# Design review: a minibinder for a Synergistales cell division protein

The starting design is a helical minibinder of 91 residues, set against a cell division protein from Synergistales, or possibly one domain of it.

Target sequence: MKNPGSDHRAIVLGEQIFVDLWALLGFEGVVCEDPSSVGEILKTLLDGSVSLVVVEEGWFEKVPEFVRNRLSKMQKPVWVAFPGLKSSLG

Starting design: MSRLLREVKREKRKAEEEGLPVSVVVERALKLAAEPGYSPEERREVMRFILALLLDISEEEAEERMRRMEEYVRRHPRKYRRFLRGLAEAQ

Co-folded model of the target and the binder:
Amino acid sequence: MKNPGSDHRAIVLGEQIFVDLWALLGFEGVVCEDPSSVGEILKTLLDGSVSLVVVEEGWFEKVPEFVRNRLSKMQKPVWVAFPGLKSSLG
Amino acid sequence: MSRLLREVKREKRKAEEEGLPVSVVVERALKLAAEPGYSPEERREVMRFILALLLDISEEEAEERMRRMEEYVRRHPRKYRRFLRGLAEAQ
């Protein structure tokens, strides 16, 4: 859920399993099972209302390189790949 | 307060001084938390901080939501297999 009037609308993007998990935390989500199809939903994400897009690192790495590179350089929305909070046990 | 969270809060202050949005704070925090050498507990602490910022809720409420999510994952181990290792390490 987002605060009324907020300018930091965040969207979780990815597989249904990832979106469902983050929905438990309160995040709005968009399902895109196939990373190569992300272009089909970009209009929804790039209309100026979204400030942050959260994706899973493994899923995002499978987005075609040309697209991924463009998205990663954006200032609005900022694209953030979650690597998971696992550690290399060191 | 852990070393990692201290660094994250420093980055937040820097971003605020530059007039940068909370999304930049989150990006910086996640990059810091991804560096090797931090414990799962330190990374979980940062996750709680980030959730509170993004959802505009207290850290107490963020913690409660994280616990509900963790419990849900544990109740559905076949569906969420790839996430379970992270939960065990956060213990």

Binder helices 2 and 3 cover the target's strand residues Leu52, Val78, Val80 and Phe82 and its loop residue Phe27. Helices 4 and 5 lie along a target helix that presents Ile17, Phe18, Leu21, Leu24 and Leu25. The interface is largely hydrophobic, with polar links from binder Leu54, Arg65 and Arg82.

All structures here are models, and every effect on binding comes from a computed assessment of the interface rather than an experiment. Each variant is built on the running best and compared with it.

## Arginine 65 to glutamate

Binder Arg65, in helix 4, packs against target Leu25 and hydrogen bonds to its backbone. With glutamate there, predicted affinity falls sharply, and the complex cannot be placed reliably. Arginine probably donates to a backbone carbonyl near the end of the target helix, which a carboxylate cannot do.

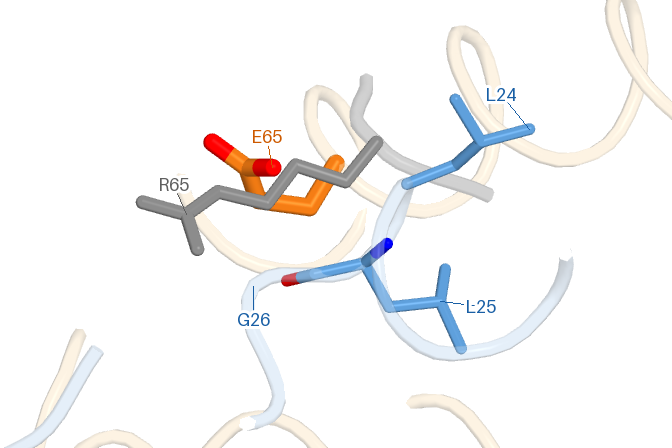
Arginine 65 to glutamate, overlaid on the earlier pose near target Leu24, Leu25 and Gly26, with the old side chain gray, the new one orange and target residues blue. Each close-up shows one of several predicted models, with close polar atoms joined by dashes; the text counts only contacts that most of the models share.

## Tyrosine 72 to phenylalanine

In binder helix 4, Tyr72 rests on target Leu24. Computed binding is essentially unchanged by the substitution. Phenylalanine keeps the contact, suggesting that the hydroxyl adds little.

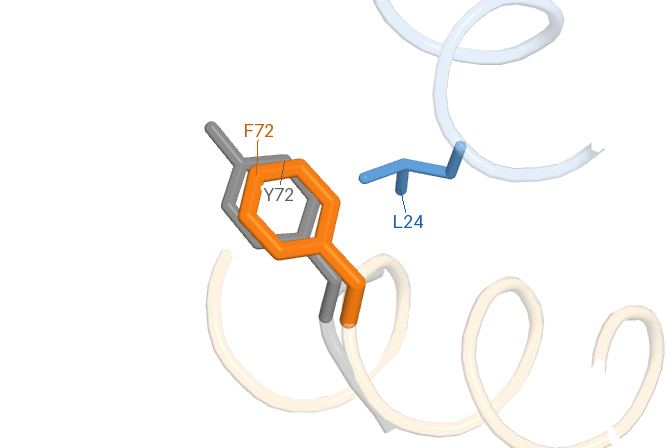
Tyrosine 72 to phenylalanine, beside target Leu24.

## Tyrosine 72 to phenylalanine and arginine 85 to glutamate

The same substitution over target Leu24 is paired with a charge reversal at binder Arg85, a helix 5 residue with no consistent target contact. The variant performs about as well in silico as the running best. Although the pose moves, Phe72 still meets Leu24 and Glu85 stays unengaged.

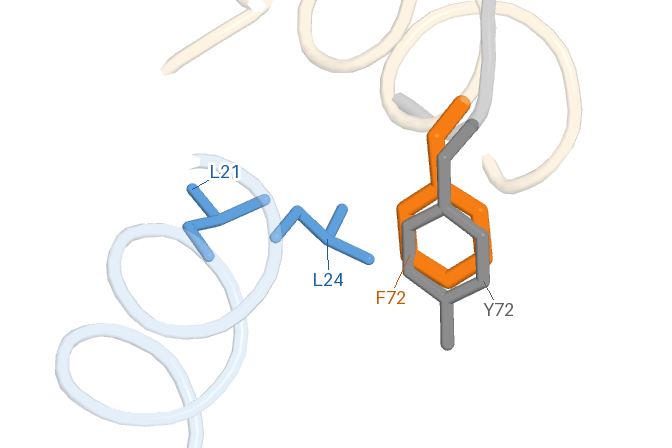
Tyrosine 72 to phenylalanine, with target Leu21 and Leu24.

## Arginine 44 to methionine and lysine 79 to tyrosine

Binder Arg44, in helix 3, has no lasting target contact, while Lys79 in helix 5 lies against target Ile17. The modelled interaction gets much weaker. Met44 remains off the interface, and Tyr79 keeps Ile17 while hydrogen bonding to target Asp20. Binder Val26 gains target Leu52, and binder Phe83 loses target Glu56. These contacts do not explain so large a drop, and neither substitution can be singled out.

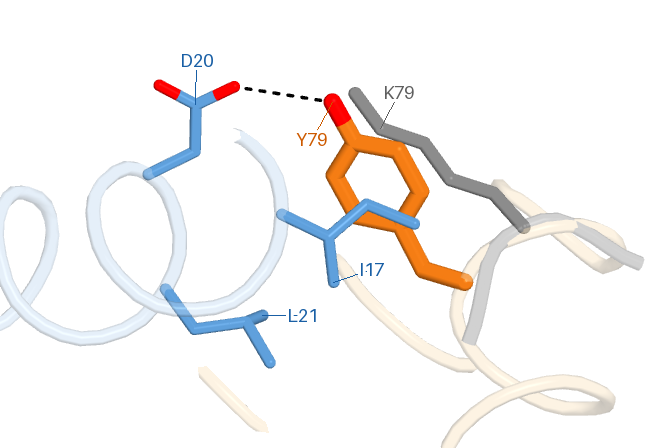
Lysine 79 to tyrosine, with target Ile17, Asp20 and Leu21.

## Tyrosine 38 to phenylalanine and leucine 51 to methionine

Binder Tyr38 sits in a loop without a stable target partner, and Leu51 in helix 3 touches target Leu25 and Phe27. Predicted affinity holds roughly level. Phe38 stays unengaged, and Met51 keeps both contacts in a shifted pose, so a flexible hydrophobic chain seems an adequate substitute.

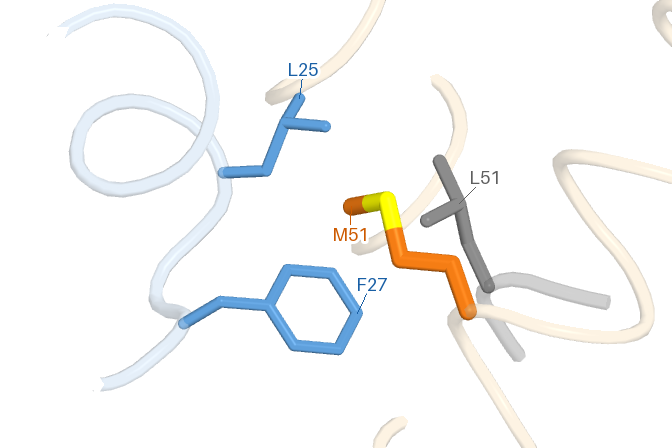
Leucine 51 to methionine, with target Leu25 and Phe27.

## Proline 40 to valine

Binder Pro40, in helix 3, makes no persistent contact with the target. Computed binding stays about the same, and valine finds no partner either. The backbone hydrogen bond between binder Leu54 and target His8 disappears, so it appears dispensable.

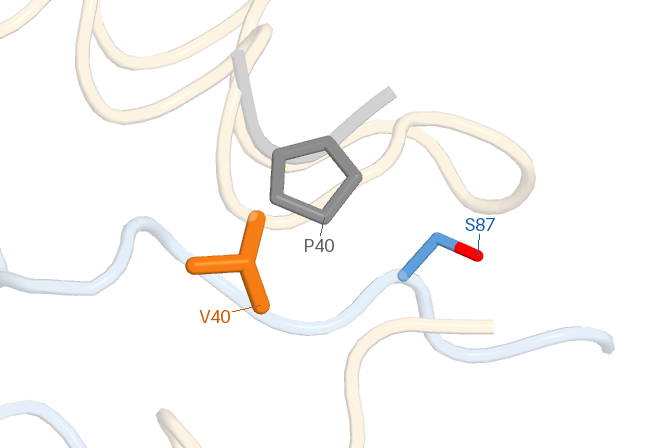
Proline 40 to valine, with target Ser87.

## Serine 23 to alanine and tyrosine 80 to proline

Binder Ser23, in helix 2, touches target Leu52 and Val78, while Tyr80 in helix 5 covers target Ile17 and Leu21. This variant underperforms badly in silico and yields no dependable pose. Proline removes the aromatic ring and probably distorts the helix, though the two substitutions are not tested apart.

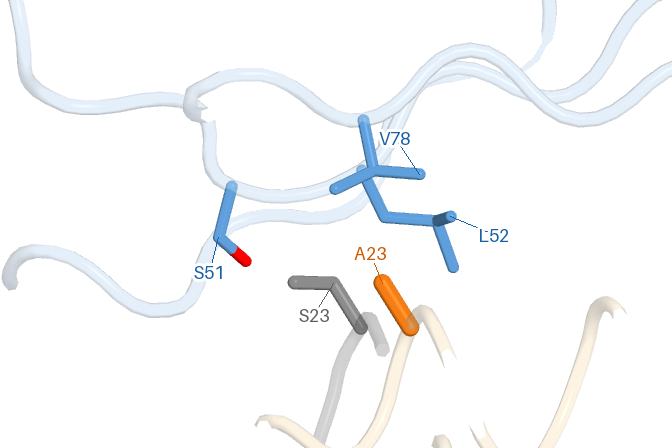
Serine 23 to alanine, with target Ser51, Leu52 and Val78.

## Arginine 65 to methionine

This substitution puts a long, neutral chain where binder Arg65 packs on and hydrogen bonds to target Leu25. Computed binding goes down steeply, leaving the pose uncertain. Methionine could imitate arginine's aliphatic stem but not its hydrogen bonding, so glutamate's negative charge is unlikely to be the whole explanation for the earlier loss.

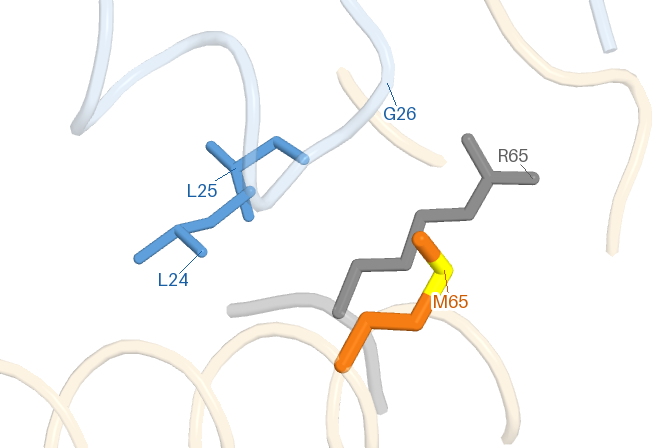
Arginine 65 to methionine, with target Leu24, Leu25 and Gly26.

## Arginine 65 to valine

Here a short, branched residue replaces the binder arginine that reaches target Leu25. The modelled interaction is far weaker, with no trustworthy placement. Valine lacks both the reach and the donor group that the site appears to need.

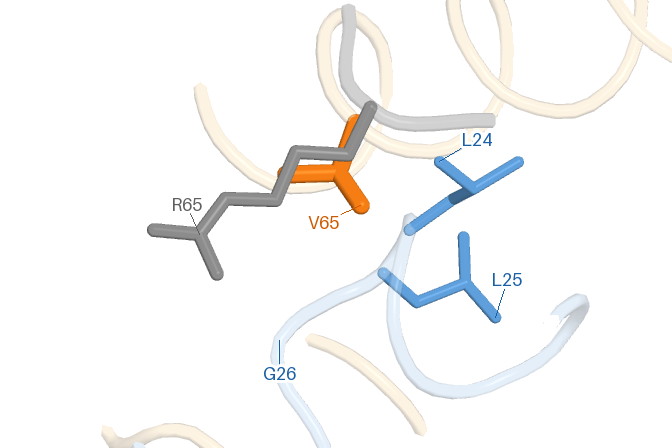
Arginine 65 to valine, overlaid on the earlier pose near target Leu24, Leu25 and Gly26.

## Valine 73 to methionine

Binder Val73, in helix 4, contacts target Leu21. Predicted affinity rises, and this variant becomes the running best. Met73 has the same partner, but its longer, flexible chain may fit around the leucine more closely. Methionine also suits a helix better than β-branched valine does.

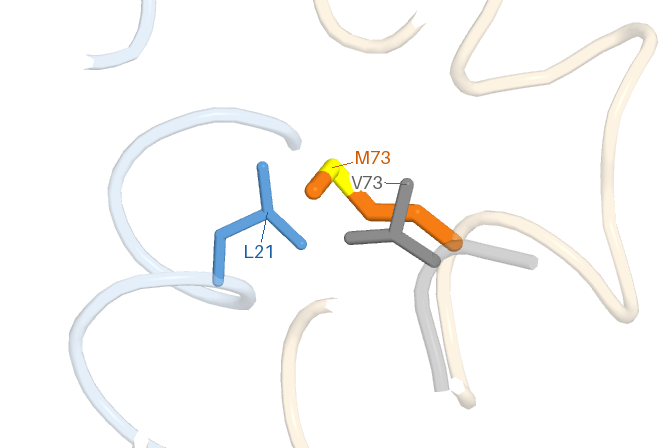
Valine 73 to methionine, beside target Leu21.

## Glutamate 89 to alanine

With Met73 carried forward, this substitution shortens binder Glu89, a helix 5 residue that only grazes target Ser88. Computed binding hardly moves. Alanine just brushes target Leu89, consistent with a peripheral position.

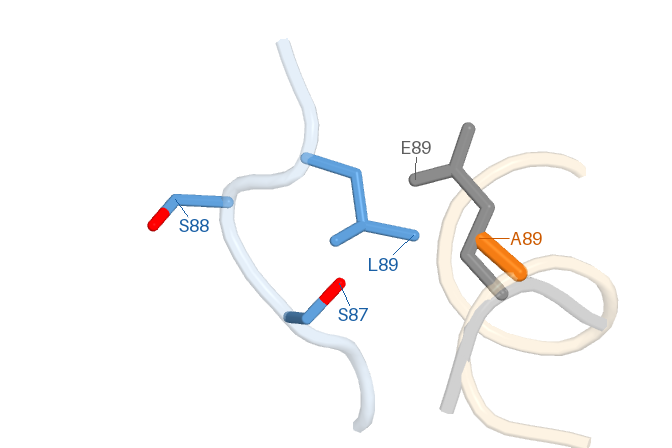
Glutamate 89 to alanine, with target Ser87, Ser88 and Leu89.

## Methionine 69 to isoleucine and arginine 82 to lysine

Binder Met69, in helix 4, spans target Leu21, Leu24 and Leu25, and Arg82 in helix 5 forms salt bridges with target Glu15 and Glu56. Predicted affinity falls a long way, and no reliable pose emerges. Isoleucine may be too stiff to fit among the leucines, or lysine less able to bridge both carboxylates. Either or both could be responsible.

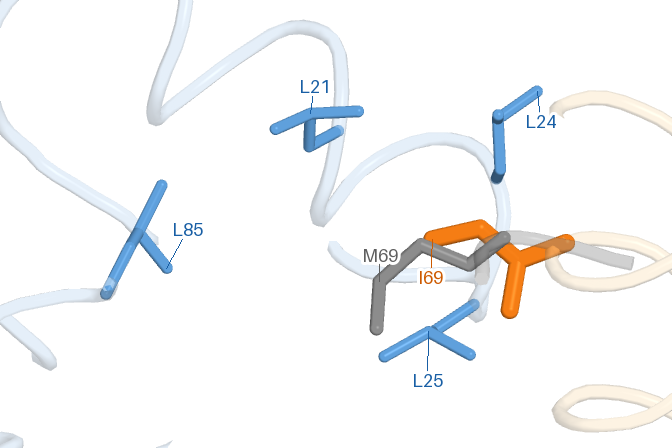
Methionine 69 to isoleucine, with target Leu21, Leu24, Leu25 and Leu85.

## Arginine 65 to phenylalanine and arginine 85 to glutamate

Of these binder arginines, Arg65 holds target Leu25 and Arg85 has no regular partner. The variant heavily underperforms in silico, and its placement is uncertain. Glu85 was tolerated earlier, which points to Phe65. Like the other replacements there, it cannot donate a side-chain hydrogen bond.

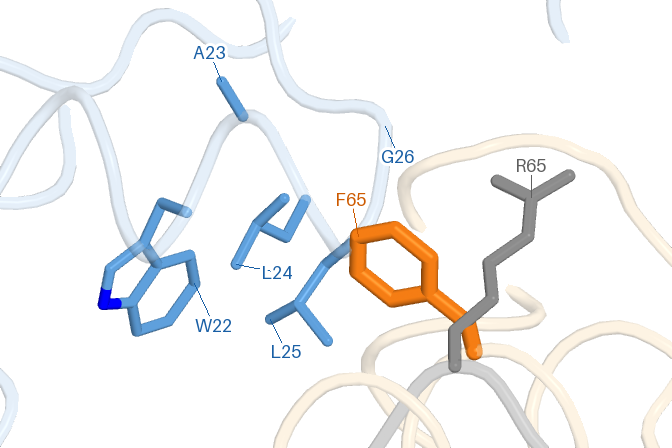
Arginine 65 to phenylalanine, overlaid on the earlier pose near target Trp22, Ala23, Leu24, Leu25 and Gly26.

## Arginine 85 to glutamate

The charge reversal at the unengaged binder Arg85 now comes alone. The modelled interaction is about as strong as before. Glu85 makes no consistent contact either, supporting the inference that Phe65 caused the previous loss.

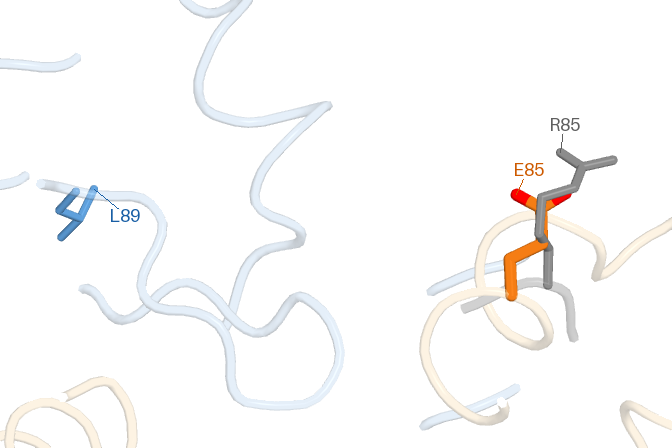
Arginine 85 to glutamate, with target Leu89.

## Leucine 51 to proline

Binder Leu51 lies against target Leu25 and Phe27. With proline, computed binding goes down sharply. Pro51 retains only Phe27, the pose shifts, and binder Val22 and Glu27 lose target His8 and Val80, respectively. Since methionine was tolerated, the likely causes are shorter reach and a distorted helix 3.

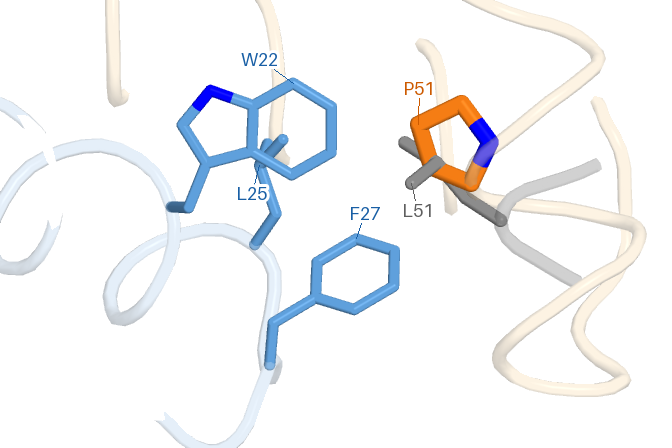
Leucine 51 to proline, with target Trp22, Leu25 and Phe27.

## Methionine 69 to phenylalanine and phenylalanine 83 to leucine

Binder Met69 sits among target Leu21, Leu24 and Leu25, while Phe83 in helix 5 contacts target Ile17, Phe18, Leu21 and Glu56. The modelled interaction weakens greatly, and the pose becomes unreliable. A rigid ring may crowd position 69 while leucine underfills position 83, but their contributions cannot be separated.

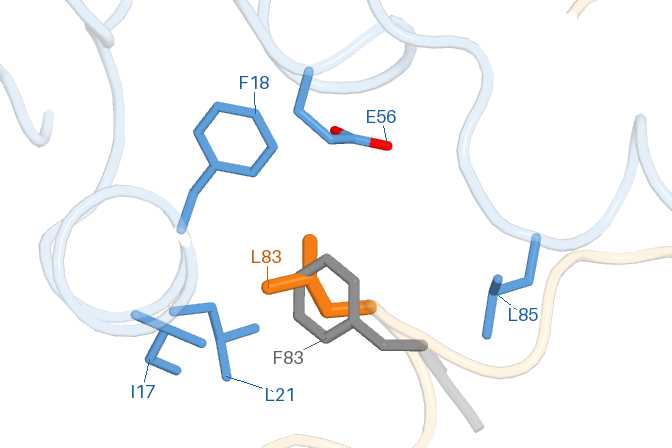
Phenylalanine 83 to leucine, with target Ile17, Phe18, Leu21, Glu56 and Leu85.

## Leucine 30 to alanine and lysine 79 to phenylalanine

Binder Leu30, in helix 2, covers target Val80 and Phe82, and binder Lys79 touches target Ile17. Predicted affinity drops steeply, with no well-defined pose. Alanine probably leaves a gap over the strand, and phenylalanine removes a positive charge near target Asp20. Both variants with an aromatic residue at 79 fare poorly, but each carries another substitution.

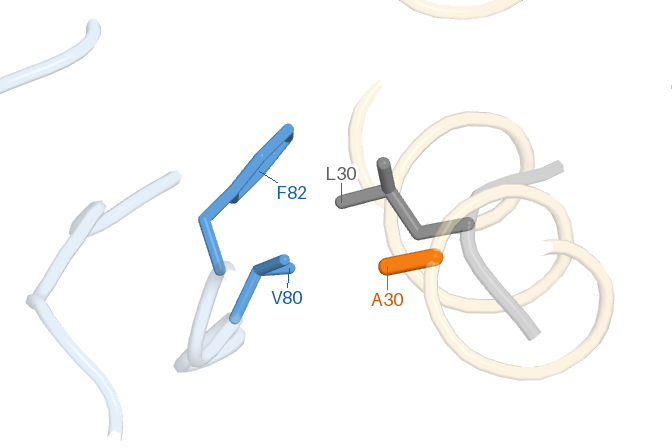
Leucine 30 to alanine, with target Val80 and Phe82.

## Serine 23 to alanine and leucine 55 to phenylalanine

In the running best, binder Ser23 touches target Ser51, Leu52 and Val78, and Leu55 in helix 3 meets target Gly26 and Phe27. The pair outperforms that design in silico and becomes the running best.

Ala23 keeps Ser51 and Val78, while Phe55 keeps both loop contacts and adds target Ala10. Binder Leu54 also gains Ala10, Lys79 forms a salt bridge with target Asp20, and Tyr80 hydrogen bonds to the backbone of target Ile17. Binder Val22 loses target His8, and Leu51 loses target Phe27.

The larger ring may fill space beside the loop, and alanine may stabilize helix 2, but neither earns the credit alone. Ala23's presence here does suggest that Pro80 caused the earlier loss.

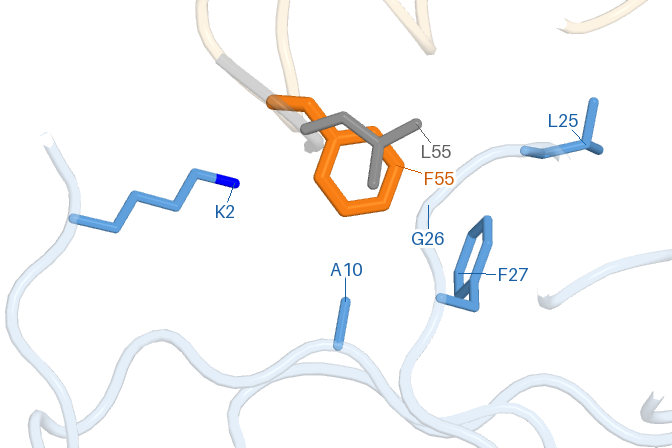
Leucine 55 to phenylalanine, with target Lys2, Ala10, Leu25, Gly26 and Phe27.

## Phenylalanine 55 to serine

Binder Phe55 now covers target Ala10, Gly26 and Phe27. With serine, computed binding goes down. Ser55 only skims target Leu25 and Phe27, and the pose moves. Binder Val22 and Leu51 regain target His8 and Phe27, but binder Val26 loses target Leu52, Leu54 loses target Ala10, and the Lys79 salt bridge breaks. Hydrophobic bulk at 55 appears to help seat the whole binder.

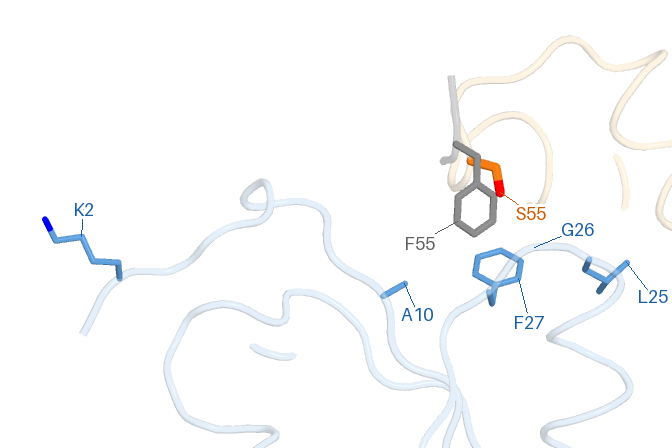
Phenylalanine 55 to serine, with target Lys2, Ala10, Leu25, Gly26 and Phe27.

## The final design and what the target wants

The best design overall carries serine 23 to alanine, leucine 55 to phenylalanine and valine 73 to methionine. Its interface is modelled with confidence, and its predicted binding is far stronger than that of the starting design.

Final design: MSRLLREVKREKRKAEEEGLPVAVVVERALKLAAEPGYSPEERREVMRFILALLFDISEEEAEERMRRMEEYMRRHPRKYRRFLRGLAEAQ

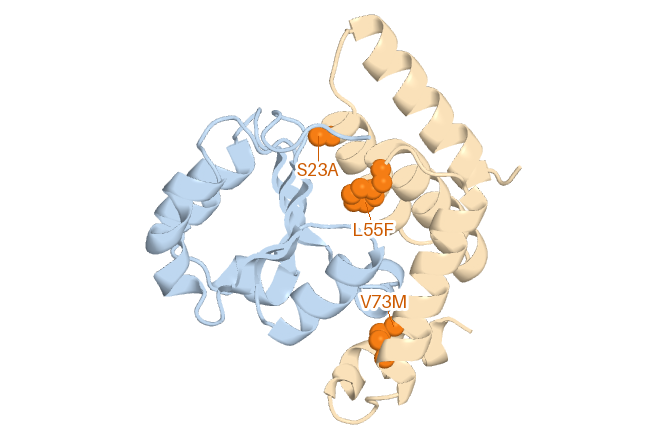
The whole final complex, with the target pale blue, the binder pale orange and the side chains that differ from the start as orange spheres.

The predictions favor close hydrophobic coverage of the target helix. Binder position 73 does better with methionine than valine against target Leu21, while position 72 accepts tyrosine or phenylalanine against target Leu24. Beside the target's Phe27 loop, the models favor a bulky hydrophobic residue at binder position 55 and accept leucine or methionine at 51. Over the target strands, a small alanine fits at binder position 23.

The clearest polar preference is binder Arg65, which hydrogen bonds to the backbone of target Leu25; every replacement tried brings a large predicted loss. Binder Leu30, Met69, Tyr80 and Phe83 are worth keeping for their packing, as are Lys79 and Arg82 for the target's acidic residues, although these were changed only in pairs.

The predictions argue against proline in the contacting stretches of the helices and against a small polar residue at 55. Substitutions tried at the binder's peripheral positions 38, 40, 85 and 89 bring no clear computed gain.